# Side-chain replacements in a minibinder against RimI

The site on the ribosomal protein S18 acetylase RimI from Streptomyces wuyuanensis posed a mixed chemical problem. A binder had to pair with exposed backbone, cover helical surfaces rich in alanine and glycine, and accommodate several arginines. Here a 67-residue minibinder was altered one replacement at a time, and each variant was compared with its parent, the best design up to that point. All structures and effects on binding were computed rather than measured.

Target sequence: MSDLRTRAAGPADLDAVLAFWKTAAEGTSISDDRDGVERLVARDPAALILAERDGALVGTVIAGFDGWRCHLYRLAVRPDHRRQGIAGALLRAAEERFLRLGGRRGDAMVLDRNESAHPAWRAAGYAPEPQWSRWVKPLA

Starting binder: SDVFDLNQPWTPEDAALFEQLQRERLGSEEAYQRFLAGLERGDPAAREIMYDIINDFIDEAWERRNQ

The two are predicted to dock like this:
């Protein structure tokens, strides 16, 4: 039987989380450095959700809530032969958090060049909103 | 890597696998449209089906890469 559990990350978890993400993405975004994740957890202690099995980190999701909008980031999982439903458990935990906070919609950042993943996100209930685009400016 | 980040790029093979598994679970275009309508309404049963499809995909994609 599965021993999969989800819980919020604390400061002591951040080294393991950063190492976990490094194996998944090989690259980093500017907000994925240790200082950025420390600020995330300090400002919103329940936003970074971990999935653990037998005490080992097997998945993450950031269920970000800015007081207005709900955002999914870093949905990352390490599956194995046990088929424990790690991704579903993380999505459930994130969406339940959004509902408790009064959220009515979630969004996810999906890379534009990743057109092959768009059908999967649609099946998960997400749709692109082409009337909006993301404009960015480096501040430092 | 044995870690999947679903916000990262998918291969065409992964996308095709996901569509196959979704079709297998839902069975018909009519069932698929009912499922999408349920998701749009926030139907908890539709959300549970969605979680199951994603779990099936991750597990099968992992097995293919590790076989």
């Amino acid at each position: 039987m599965s021993d999969l559990r989800t819980r919020a990350a604390g400061p002591a978890d951040l080294d393991a989380v950063l190492a976990f993400w490094k194996t998944a993405a090989e690259g980093t975004s500017i907000s994925d450095d240790r200082d950025g994740v420390e600020r995330l957890v300090a400002r919103d202690p329940a936003a970074l959700i971990l999935a653990e099995r037998d005490g080992a980190l097997v998945g993450t999701v950031i269920a970000g809530f800015d007081g207005w909008r709900c955002h999914l980031y870093r949905l990352a999982v390490r599956p194995d032969h046990r088929r424990q439903g790690i991704a579903g458990a993380l999505l459930r935990a994130a969406e339940e958090r959004f509902l408790r906070l009064g959220g009515r919609r979630g969004d996810a950042m999906v890379l534009d060049r990743n057109e092959s993943a768009h059908p999967a996100w649609r099946a998960a209930g997400y749709a692109p909103e082409p009337q909006w685009s993301r404009w960015v400016k480096p501040l430092a | 890597s044995d870690v999947f980040d679903l916000n990262q790029p998918w291969t065409p093979e992964d996308a095709a696998l996901f569509e196959q598994l979704q079709r297998e679970r839902l069975g018909s275009e009519e069932a698929y449209q009912r499922f999408l309508a349920g998701l749009e309404r926030g139907d908890p049963a539709a959300r549970e089906i969605m979680y199951d499809i994603i779990n099936d995909f991750i597990d099968e994609a992992w097995e293919r890469r590790n076989q």

In the starting model, the binder's N-terminal loop ran along target residues R74 to R78. Its third helix lay against target G88, L91 and R92 and extended to the loop bearing R83.

## A15→D

The binder bearing A15→D was predicted to stick to the target less well than the parent. A15, in the binder's first helix, had no steady target contact, yet the variant could not be placed with confidence. The contacts did not explain this, although aspartate generally suits helices less than alanine does.

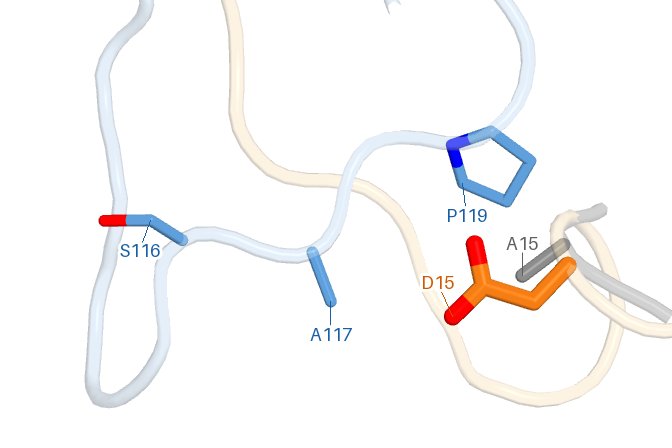
A15→D near target S116, A117 and P119, with the old side chain in gray, the new one in orange and target residues in blue. Each close-up shows one of several predicted models, with close polar atoms joined by dashes; the text goes by what most predictions agree on, which may be fewer bonds.

## L6→M

The modelled interface with L6→M was likely worse than the parent's. Binder loop residue L6 had packed against target L75 and made backbone hydrogen bonds to L75 and W121. Methionine gave no reliable pose, suggesting that branched leucine held this segment better than a flexible chain.

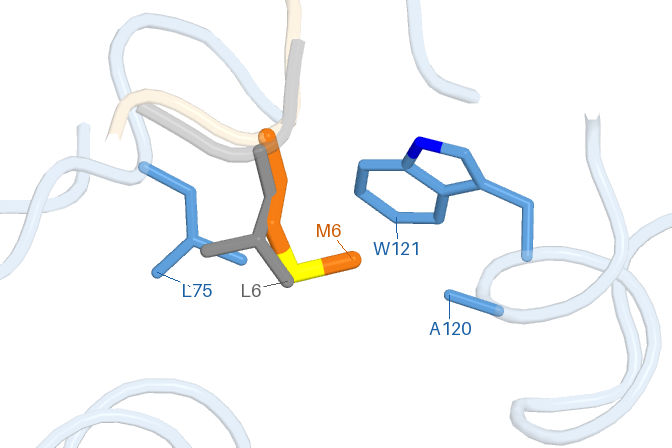
L6→M with target L75, A120 and W121.

## E48→D

Relative to the parent, E48→D weakened the predicted interaction. E48, in the binder's third helix, had formed a salt bridge with target R92, whereas the variant's placement was uncertain. Aspartate kept the charge but was one methylene shorter, and may have lacked the reach.

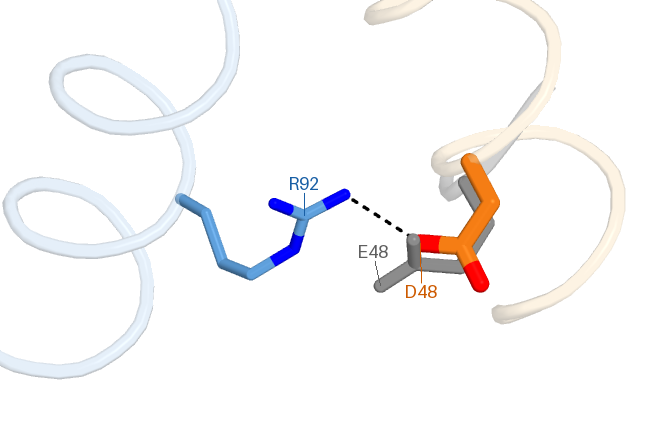
E48→D beside target R92.

## W10→F

When W10→F was made, predicted binding stayed about level, and the parent was retained. Binder loop residue W10 had rested on target A120. Phenylalanine touched both P119 and A120, while binder D5 gained a salt bridge to target R74. A smaller aromatic ring apparently sufficed.

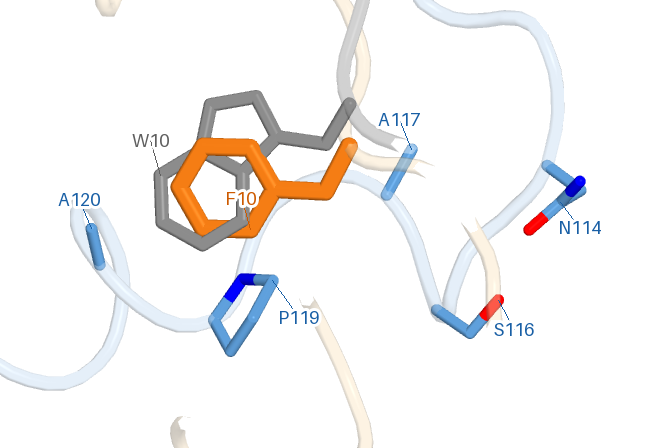
W10→F with target N114, S116, A117, P119 and A120.

## I54→F

With I54→F in place, the binder was predicted to outperform the parent, and the replacement was carried forward. I54, in the third helix, had only grazed target A87, L91 and A124. Phenylalanine packed against L91 and A124, and binder N55 gained a hydrogen bond to the target's A87 backbone. The larger ring probably filled nonpolar space that isoleucine had left open.

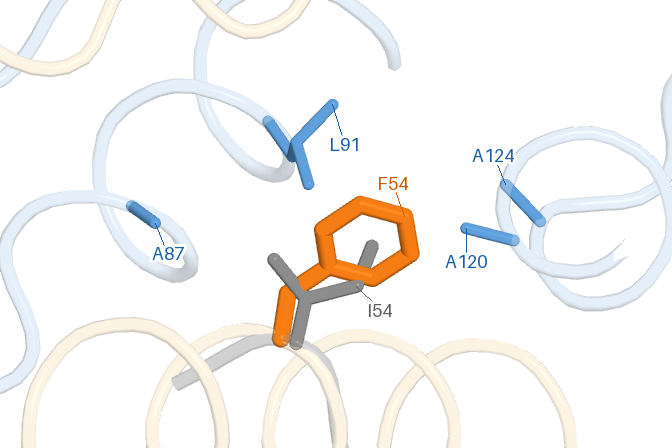
I54→F among target A87, L91, A120 and A124.

## E19→D

The binder bearing E19→D was expected to hold the target better than the parent, and became the new parent. E19, in the first helix, had lain against target P119, while aspartate made no lasting contact. No new contact explained the gain, though withdrawing a carboxylate from a nonpolar ring may have helped.

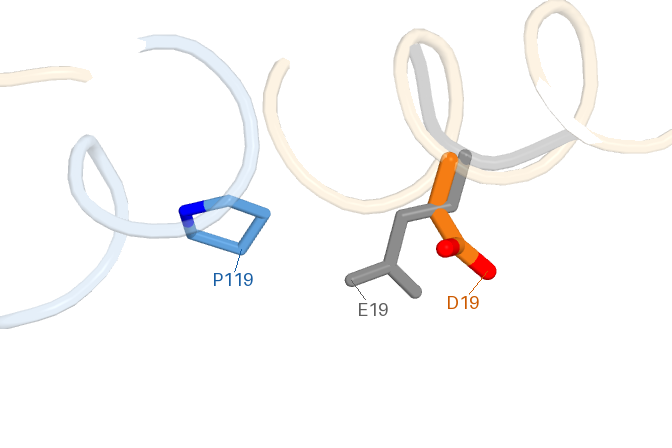
E19→D near target P119.

## N7→M

The computed interface with N7→M was far worse than the parent's. Binder loop residue N7 had packed against target Y73 and W121 and hydrogen-bonded to the backbone of R74 and L75. The variant adopted no dependable pose, plausibly because methionine lacked the amide needed to satisfy those backbone groups.

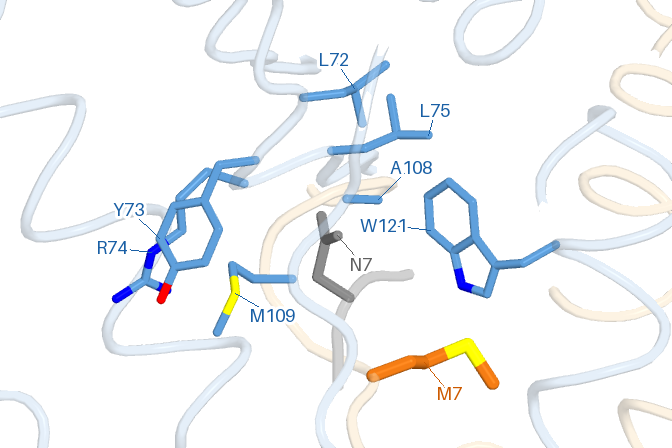
N7→M, with the variant overlaid on the parent's pose, near target Y73, R74, L75, M109 and W121.

## F18→Q

F18→Q strengthened the predicted interaction relative to the parent and was kept. In the first helix, F18 had contacted target A120 and A123, whereas glutamine contacted P119 and A123. The binder's loop also adjusted: L6 gained packing on target A120 and W121, and N7 on V110, while F4, D5 and N7 lost contact with target P79, A76 and Y73, respectively. Removing the ring may have let L6 settle against A120.

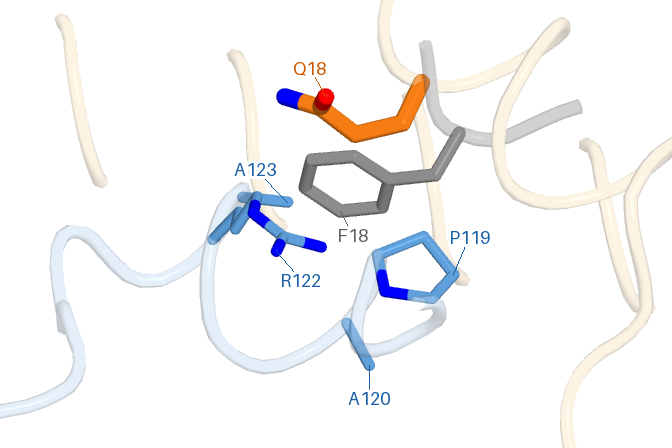
F18→Q with target P119, A120, R122 and A123.

## N55→Q

Predicted binding barely moved with N55→Q, and the parent stood. N55, in the third helix, had packed on target G85 and hydrogen-bonded to the G88 backbone. The longer amide kept only the packing. Elsewhere, binder F54 reached target G88 and binder D59 bonded to the G85 backbone, but binder M50 left target G125. The gains and losses appeared to cancel.

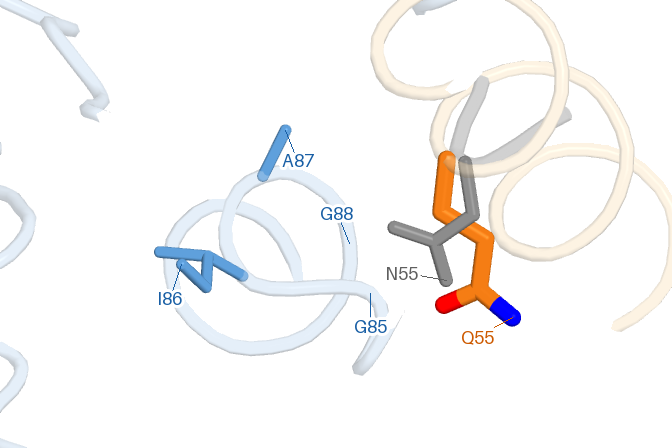
N55→Q beside target G85, I86, A87 and G88.

## Y51→R

With Y51→R, the binder was predicted to underperform the parent by a wide margin. Y51, in the third helix, had packed against target L91 and R92 and hydrogen-bonded to E95. Arginine merely brushed target A123, the pose shifted, and binder D2 lost its salt bridge to target R78. Loss of the ring, along with a positive charge introduced near R92, probably unseated the helix.

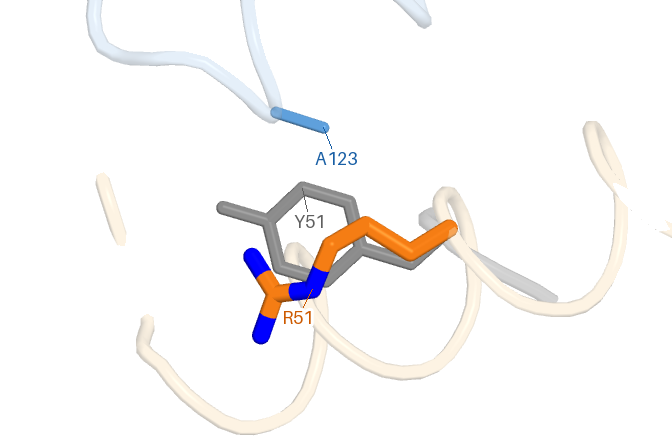
Y51→R, with the parent overlaid on the variant's pose, near target A123.

## F4→I

The binder bearing F4→I was predicted to grip the target better than the parent, and replaced it. Both residues made the same backbone hydrogen bond from the binder's loop to target V77, so the contacts offered no explanation. As a β-branched residue, isoleucine may have favored the extended conformation that such pairing requires.

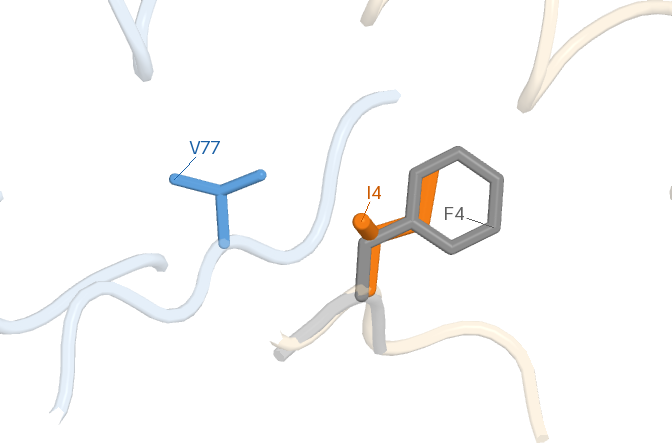
F4→I beside target V77.

## W10→K

The interface modelled for W10→K was much poorer than the parent's. In this parent, binder W10 covered target P119 and A120, and with lysine no convincing pose emerged. A flexible, charged chain was presumably a poor substitute for a flat ring on this nonpolar patch.

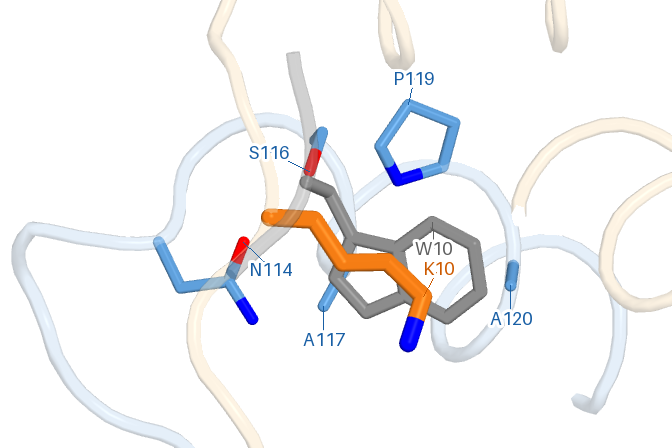
W10→K with target N114, S116, A117, P119 and A120.

## I4→D

Relative to the parent, I4→D greatly weakened the predicted interaction. The backbone bond from binder position 4 to target V77 disappeared, and aspartate made only glancing contact with target R74 and L75. Binder V3 and F54 also lost packing on target R78 and L75, respectively. Since phenylalanine and isoleucine had both supported the pairing, a short, charged side chain seemed ill suited to it.

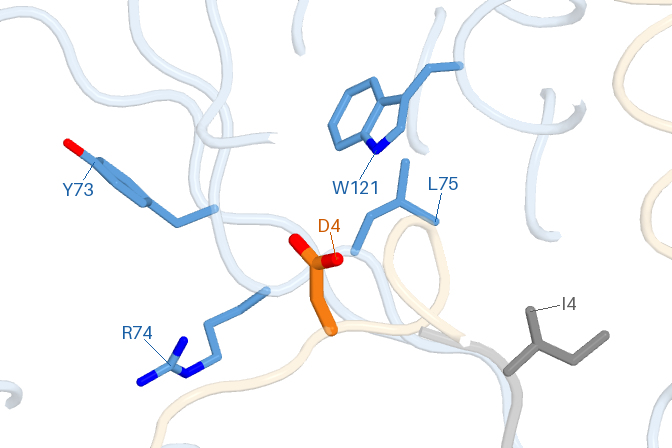
I4→D, with the parent overlaid on the variant's pose, near target Y73, R74, L75 and W121.

## W10→L

When W10→L was made, predicted binding fell sharply below the parent's. Leucine retained target A120 but lost P119. Binder N7 exchanged hydrogen-bond partners, and binder W62 and E63 lost contact with target H81. Taken with the phenylalanine and lysine variants, this suggested that position 10 needed an aromatic ring and that hydrophobicity alone was insufficient.

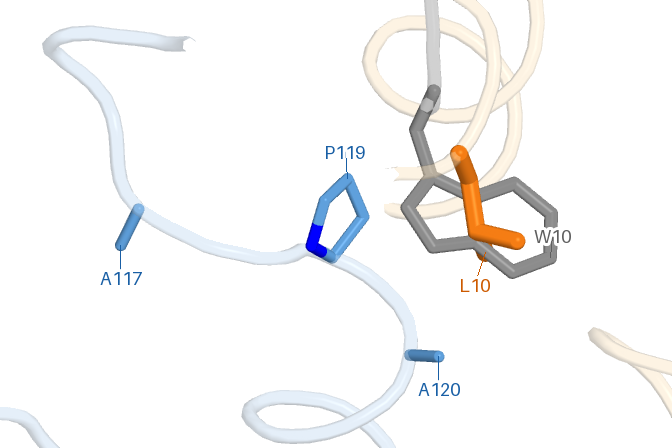
W10→L with target A117, P119 and A120.

## P9→I

With P9→I, the binder roughly matched the parent in the predictions, and the replacement was not adopted. Binder loop residue P9 had touched target G27, whereas isoleucine had no consistent partner. Neither that contact nor proline's rigidity appeared to contribute much.

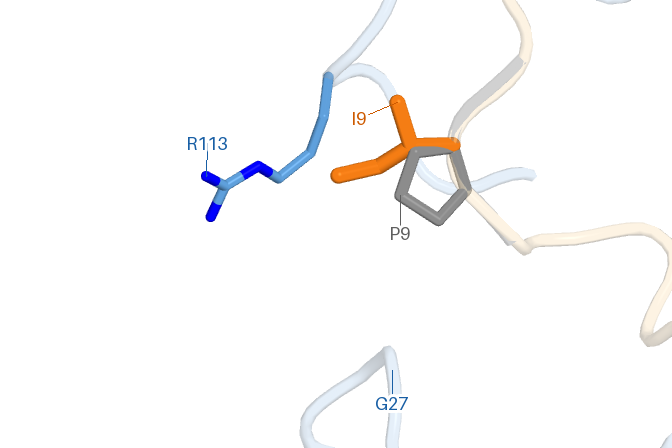
P9→I near target G27 and R113.

## F57→L

The binder bearing F57→L was predicted to adhere far less well than the parent. F57, in the third helix, had spanned target P119, A120 and A123, but leucine reached only P119 and A120. Binder F54 gained target A120 while losing L75, and binder E63 lost target H81. The smaller side chain probably left the patch underfilled and disturbed the seating of the helix.

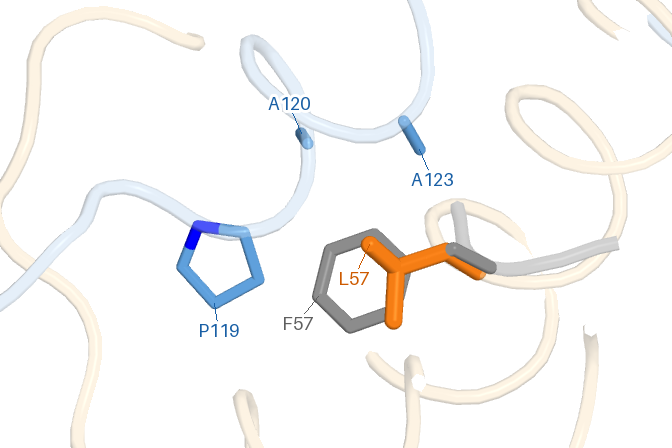
F57→L with target P119, A120 and A123.

## The final design and the preferences of the site

The best design combined I54→F, E19→D, F18→Q and F4→I. It had a confidently modelled interface and was predicted to bind far better than the starting binder.

Final binder: SDVIDLNQPWTPEDAALQDQLQRERLGSEEAYQRFLAGLERGDPAAREIMYDIFNDFIDEAWERRNQ

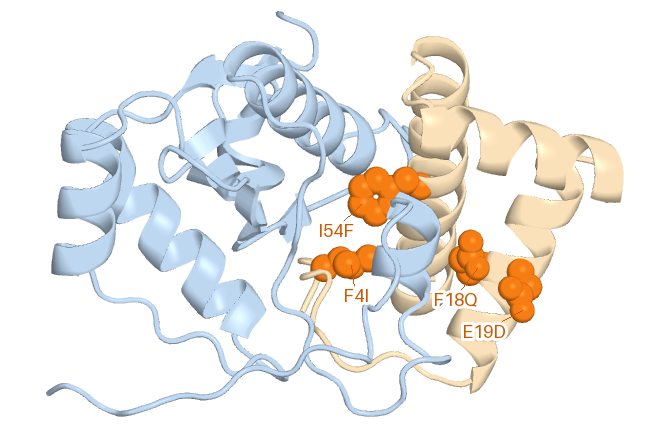
The final complex, with the target in pale blue, the binder in pale orange and side chains that differ from the start as orange spheres.

The predictions favored an extended binder loop paired with the backbone of target L75 and V77. This loop did best with isoleucine at position 4, leucine at 6 and asparagine at 7, whose final hydrogen bonds went to target M109 and W121. Aspartate at 4 and methionine at 6 or 7 were disfavored.

The target's helical surfaces favored aromatic rings at binder positions 10, 51, 54 and 57. Tryptophan or phenylalanine at 10 and phenylalanine at 57 covered target P119 and A120, where leucine at either position, or lysine at 10, fared much worse. F54 filled the space by target L91 and A124, and Y51 combined packing with a hydrogen bond to target E95, a role arginine did not fill. Bulk was not preferred everywhere, as glutamine at 18 and aspartate at 19 improved on larger residues.

Around the edge, binder D2, D5, E48 and E60 paired with target R78, R74, R92 and R83, respectively. Of these only E48 was varied, and the predictions favored its full length. They tolerated isoleucine at 9 and glutamine at 55, but argued against aspartate at 15, even though the alanine there had no steady contact with the target.